Interviewer: The binder, a nanobody, covers a largely helical surface of charged and hydrophobic side chains on a TfoX/Sxy family DNA transformation protein from Kaistia.

The target sequence is: MSDRPIRLVPGIGPTTAGWLEAVDIRFESDLRRIGAVEAYWRLKHRDPDRVSLNALWCLYAVIEDIPMRAVDAESKSRLRAQLDSGNP

The starting nanobody is: DVQLVESGGGLVQPGGSLRLSCAASGRTSSISRMGWFRQAPGKEREFVVAIGRGGRTYDAVSLEGRFTISRDNAKNTVYLQINSLRPEDTAVYYCASLEFFSLDRLLKPSGWDYWGQGTLVTVSS

Here is the predicted structure of the unmutated complex.
Amino acid sequence: MSDRPIRLVPGIGPTTAGWLEAVDIRFESDLRRIGAVEAYWRLKHRDPDRVSLNALWCLYAVIEDIPMRAVDAESKSRLRAQLDSGNP
Amino acid sequence: DVQLVESGGGLVQPGGSLRLSCAASGRTSSISRMGWFRQAPGKEREFVVAIGRGGRTYDAVSLEGRFTISRDNAKNTVYLQINSLRPEDTAVYYCASLEFFSLDRLLKPSGWDYWGQGTLVTVSS
Repeated sequence: MSDRPIRLVPGIGPTTAGWLEAVDIRFESDLRRIGAVEAYWRLKHRDPDRVSLNALWCLYAVIEDIPMRAVDAESKSRLRAQLDSGNP
Repeated sequence: DVQLVESGGGLVQPGGSLRLSCAASGRTSSISRMGWFRQAPGKEREFVVAIGRGGRTYDAVSLEGRFTISRDNAKNTVYLQINSLRPEDTAVYYCASLEFFSLDRLLKPSGWDYWGQGTLVTVSS
């Protein structure tokens, strides 16, 4: 009932919404089911030239229900470490 | 590393209420979600409720909304309010935390990084 289309989720702009839809992350629940890191890898795999770590920060902020400005250096460091340990 | 300490367990009557606490210490800035699991005698540890950094909550549908989680951000402490207690709620209640959220991780004990020692809740007539 309260499952929003991904393009309507606060913090997700049109470019990121398009990327998410292209990998079948169409609703807020789809994103929250898999989490920021897995979602980021799917975006990066599909569009490695355009998708940057800014997308990861955005997805993490949405998942944590915080503004993107609140994603501090420590959080970014932990996210980067998570990417390295799970590197495809 | 994160340390979690539960308190507030005890003996209660059916229909009563109880409030559990879980205080986090250590690297608390790494905590994405804090939550509660329970394990009844002879059963598997099961998800009860969780709360995120921004206050979003998650609860097991089977528990019919009788379990409410809240968070005191200043104290890195979460509370579990258990209402309308039933004998089947008798269990050891465990606090847990996880660093990187996904719903797939949230619903499974194996998806959580740190655990408390548990606090026993007994519901008897």

How do they meet?

Designer: All structures and binding effects here are computed predictions, not experimental measurements. The nanobody's three CDR loops cover the target around Arg32 to Ile34, Tyr60 to Asp65, and Glu74 to Gln82. Numbering runs sequentially along each chain, without an antibody scheme.

Interviewer: After p.Gly52Asn, how well does the nanobody bind?

Designer: Probably less well than before. Gly52 in CDR2 has no stable target contact, and the variant cannot be placed reliably, so contacts don't explain the decline.

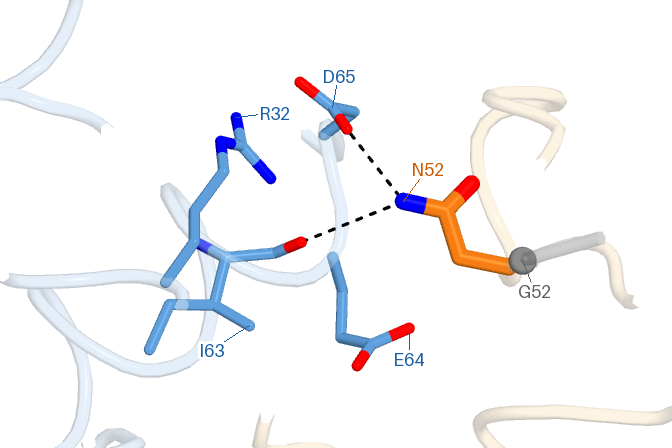
The p.Gly52Asn site, with the old residue gray, the new one orange, and target Arg32, Ile63, Glu64 and Asp65 blue. Each close-up shows one of several predicted models, with close polar atoms joined by dashes; the discussion ignores those that don't recur across predictions.

Interviewer: I'm worried p.Phe101Leu might wreck binding. Should I be?

Designer: Yes, binding is predicted to worsen sharply. Phe101 in CDR3 rests against target Arg32 and Ile63, and with leucine no convincing complex emerges. The patch may need a broad aromatic ring.

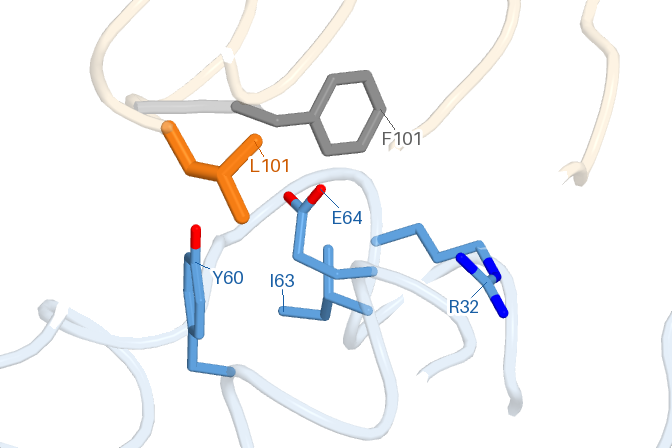
Mutation p.Phe101Leu beside target Arg32, Tyr60, Ile63 and Glu64.

Interviewer: Would p.Ser102Pro be considered an affinity-maturing change?

Designer: No, it severely erodes predicted affinity. Ser102 in CDR3 lies against target Ile34, while the variant's placement is uncertain. Proline restricts the backbone and may distort the loop.

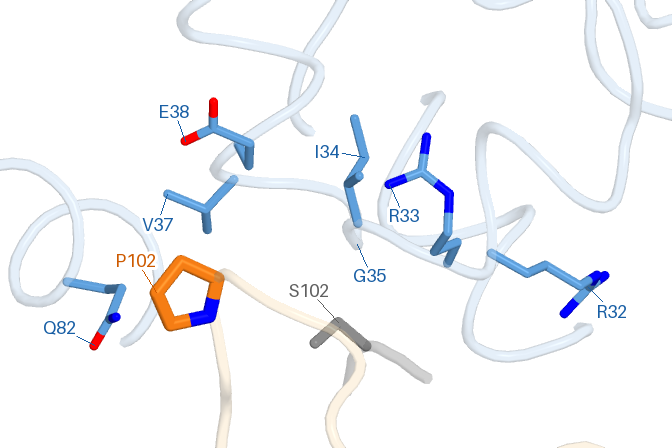
Mutation p.Ser102Pro, overlaid on the parent's pose, near target Arg32, Arg33 and Ile34.

Interviewer: How well does it bind after p.Tyr58Phe?

Designer: Probably less well. Tyr58 in CDR2 makes no persistent target contact, yet removing its hydroxyl leaves the binding mode unresolved. The contacts offer no reason.

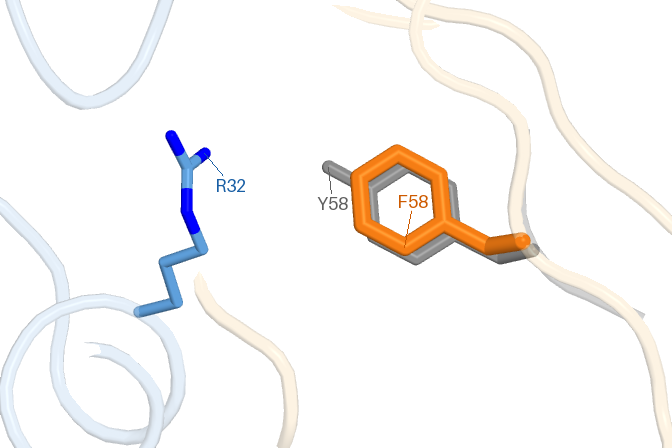
Mutation p.Tyr58Phe with target Arg32.

Interviewer: Should I worry about p.Asp104Trp?

Designer: Yes, binding is expected to weaken. Asp104 in CDR3 touches target Arg33, and their backbones hydrogen-bond. Tryptophan leans on target Arg33 and Ile34 but loses that bond, apparently a poor trade.

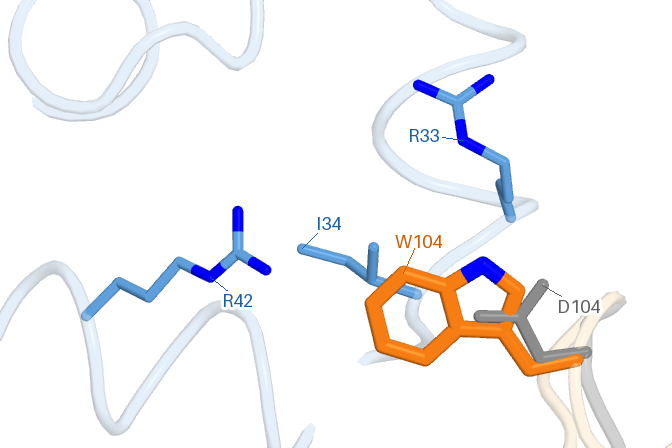
Mutation p.Asp104Trp among target Arg33, Ile34 and Arg42.

Interviewer: Does p.Leu103Phe mature affinity?

Designer: No, modelled affinity falls. Leu103 in CDR3 hydrogen-bonds, backbone to backbone, with target Arg32 and Arg33 and nestles against the latter. Phenylalanine gives no dependable arrangement, perhaps because the rigid ring fits less comfortably.

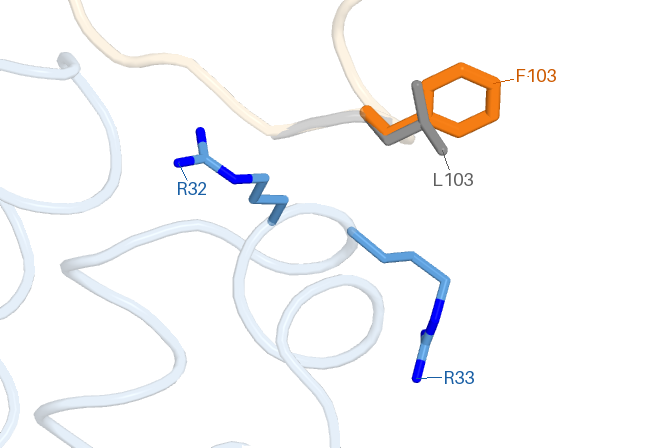
Mutation p.Leu103Phe beside target Arg32 and Arg33.

Interviewer: And how is binding after p.Leu103Met?

Designer: Probably about as good as before. Methionine, hydrophobic and flexible, preserves leucine's backbone bonds and packing. Elsewhere, binder Arg27 approaches the similarly charged target Arg78. With no clear gain, leucine stays.

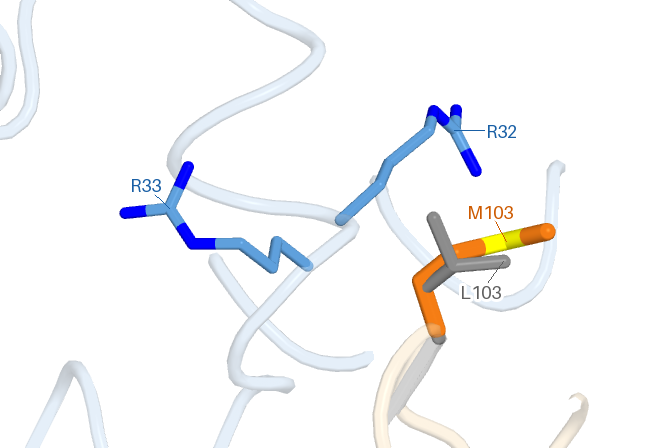
Mutation p.Leu103Met beside target Arg32 and Arg33.

Interviewer: I'm concerned p.Leu103Asn might harm binding. Does it?

Designer: Yes, it is predicted to. Asparagine touches target Arg32 and Arg33 but keeps its backbone bond only to Arg32. Binder Asp104 also loses its backbone bond, and Phe101 leaves target Arg32. Binder Arg53 swaps its salt bridge to target Glu64 for contact with Ile66, while binder Arg27 nears target Arg78. A polar side chain here seems to unsettle the wider interface.

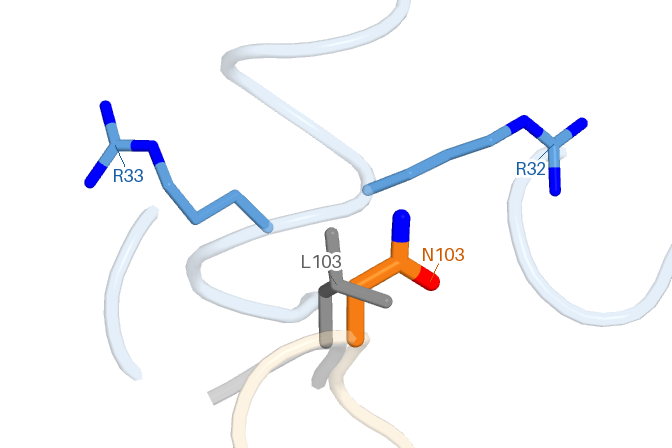
Mutation p.Leu103Asn beside target Arg32 and Arg33.

Interviewer: Would p.Ser32Gly count as affinity maturation?

Designer: No, computed affinity drops steeply. Ser32 in CDR1 hydrogen-bonds to target Glu64, and the variant has no trustworthy placement. Glycine removes the hydroxyl and loosens the backbone, and either could matter.

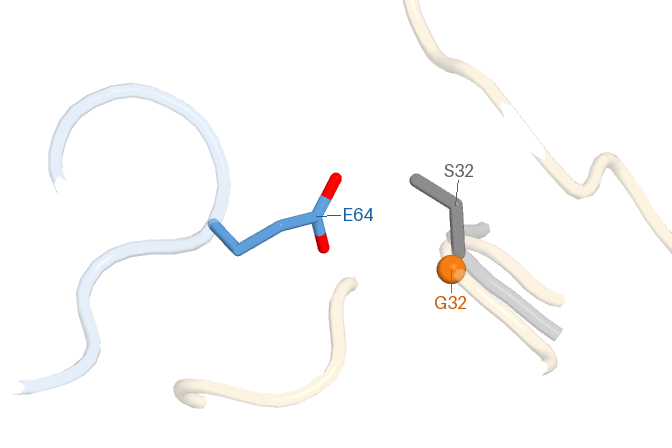
Mutation p.Ser32Gly with target Glu64.

Interviewer: After p.Leu106Ala, how well does it bind?

Designer: Probably far better, so this variant replaces the starting design as the parent sequence. Neither residue at this CDR3 position holds a lasting target contact. Elsewhere, binder Arg27 gains a salt bridge to target Glu74, binder Arg53 loses its hydrogen bond to target Tyr60, and binder Phe101 parts from target Arg32. The benefit looks indirect, perhaps through how the loop settles.

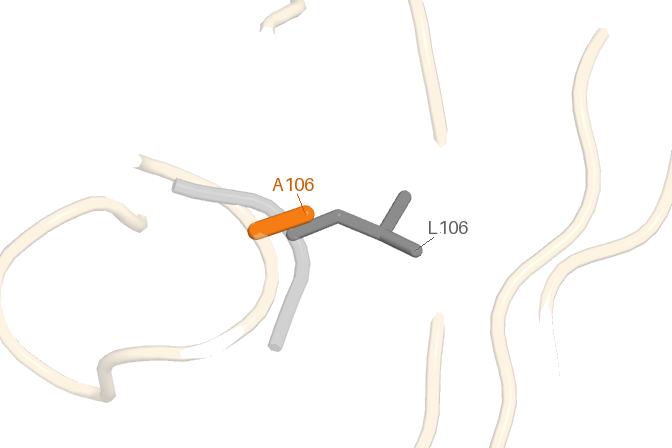
Mutation p.Leu106Ala, with no target residue near enough to draw.

Interviewer: Could p.Phe100Ala wreck binding?

Designer: Yes, a large loss is predicted. Phe100 in CDR3 sits against target Arg78, Leu79 and Gln82. Alanine's methyl group presumably cannot cover that surface, and no reliable complex emerges.

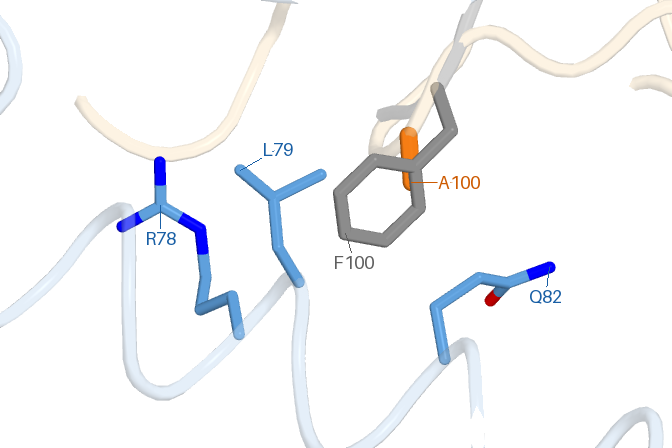
Mutation p.Phe100Ala, overlaid on the parent's pose, near target Arg78, Leu79 and Gln82.

Interviewer: Is the nanobody mutation p.Arg33Ala affinity-maturing?

Designer: Yes, predicted affinity improves, and it joins p.Leu106Ala in the parent sequence. Binder Arg33 in CDR1 forms a salt bridge with target Glu64 and a hydrogen bond to the backbone of Ile63, but sits near the positive target Arg32. Alanine makes no consistent contact. Relief from repulsion may outweigh the lost bonds.

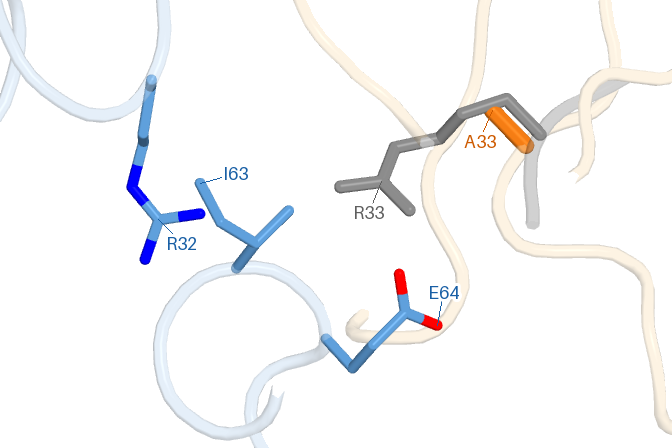
Mutation p.Arg33Ala near target Arg32, Ile63 and Glu64.

Interviewer: How does binding fare after p.Tyr58Lys?

Designer: Probably much worse. In this parent sequence Tyr58 just grazes target Arg32, and with lysine the docking becomes uncertain. Added positive charge may be unwelcome, though the earlier phenylalanine result suggests tyrosine itself also matters.

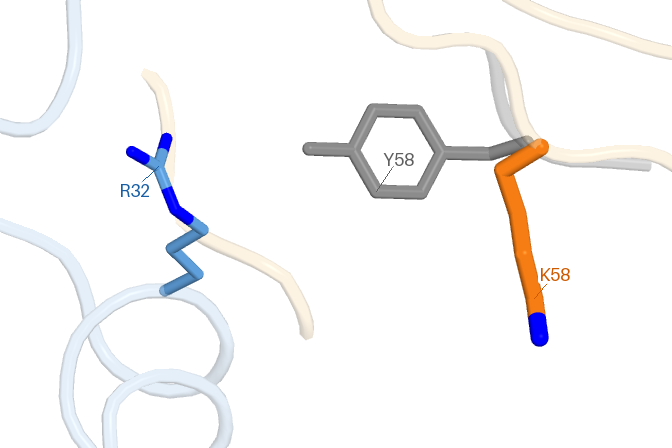
Mutation p.Tyr58Lys, overlaid on the parent's pose, with target Arg32.

Interviewer: Should p.Leu103Phe worry me on this parent sequence?

Designer: Yes, binding is again predicted to worsen. This time phenylalanine retains the backbone bonds to target Arg32 and Arg33 and the packing against Arg33, so the contacts don't account for the loss.

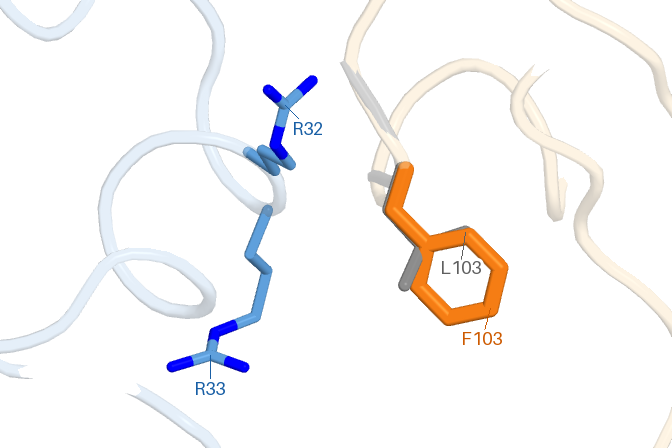
Mutation p.Leu103Phe with target Arg32 and Arg33.

Interviewer: Would p.Ser32Glu mature affinity?

Designer: No, it is expected to erode affinity badly. Serine's hydrogen-bond partner, target Glu64, would face a longer, negative side chain, plausibly bringing repulsion and crowding. The variant finds no credible binding mode.

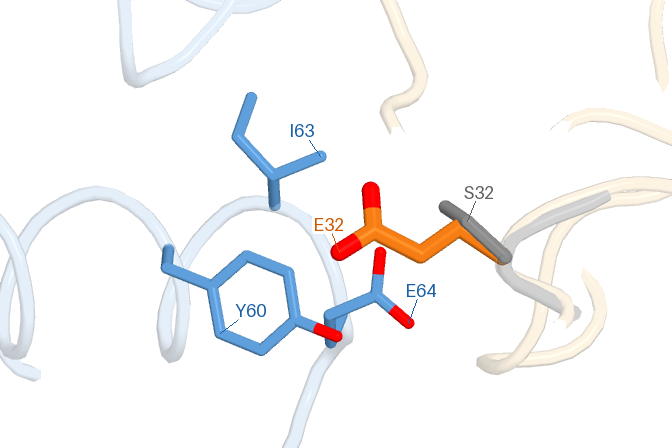
Mutation p.Ser32Glu, overlaid on the parent's pose, near target Tyr60, Ile63 and Glu64.

Interviewer: After p.Arg56Tyr, how well does it bind?

Designer: Probably far less well. Arg56 in CDR2 forms salt bridges with target Glu28 and Asp65, although it lies against target Arg32 and near Arg4. Neutral tyrosine cannot replace those bridges, which may be why its complex is poorly defined.

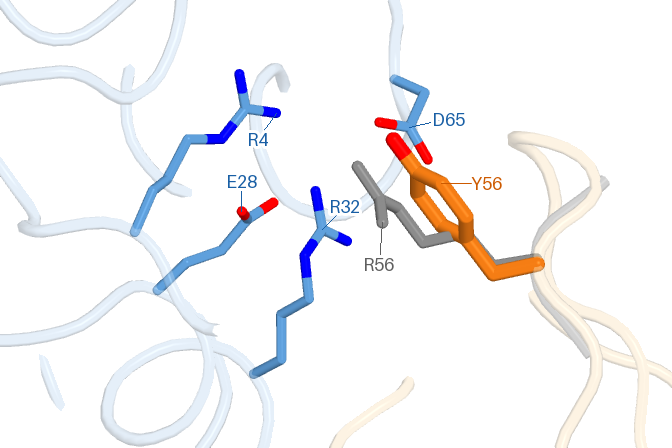
Mutation p.Arg56Tyr, overlaid on the parent's pose, among target Arg4, Glu28, Arg32 and Asp65.

Interviewer: Is p.Ser32Asn cause for concern?

Designer: Yes, modelled binding is much weaker. Asparagine touches target Tyr60 and Glu64 but hydrogen-bonds to Tyr60 instead of Glu64. New hydrogen bonds from binder Ser29 to target Glu74, and between the backbones of binder Gly54 and target Glu64, do not compensate. Taken with glycine and glutamate, this suggests that serine's small size and bond to Glu64 matter.

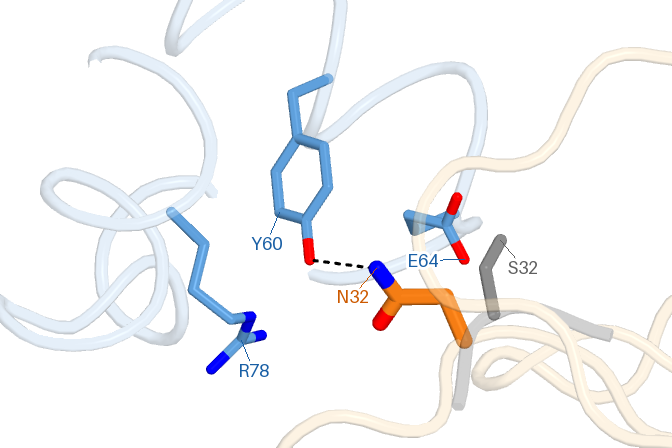
Mutation p.Ser32Asn near target Tyr60, Glu64 and Arg78.

Interviewer: Which design comes out best?

Designer: It is p.Leu106Ala+p.Arg33Ala, predicted to bind far better than the start, with a confidently modelled interface.

Its sequence is: DVQLVESGGGLVQPGGSLRLSCAASGRTSSISAMGWFRQAPGKEREFVVAIGRGGRTYDAVSLEGRFTISRDNAKNTVYLQINSLRPEDTAVYYCASLEFFSLDRALKPSGWDYWGQGTLVTVSS

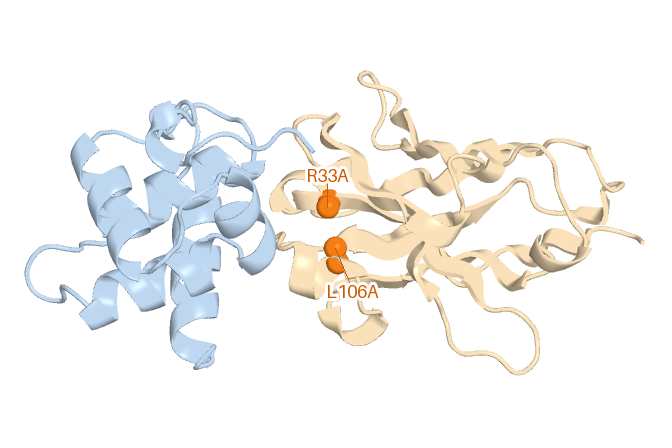
The final complex, with the target pale blue, the binder pale orange and the mutated side chains as orange spheres.

Interviewer: So what does this target want from a binder?

Designer: The predictions favor aromatic rings in CDR3, with Phe100 against target Tyr60, Arg78, Leu79 and Gln82, and Phe101 against target Ile63. They favor serine over proline at binder position 102, leucine or methionine at 103 for backbone pairing with target Arg32 and Arg33, and aspartate at 104. In the final model, binder Asp104 and Glu99 form salt bridges with target Arg33 and Arg78 respectively. Target Glu64 is met by binder Ser32 and Arg53, and target Glu28 and Asp65 by binder Arg56.

On the nanobody, they also favor alanine at 33 and 106, and keeping Gly52 and Tyr58 despite little direct contact. They argue against shrinking the phenylalanines, replacing Ser32, putting rings at 103 or 104 or asparagine at 103, and, it seems, adding positive charge near target Arg32 beyond the well-paired binder Arg56.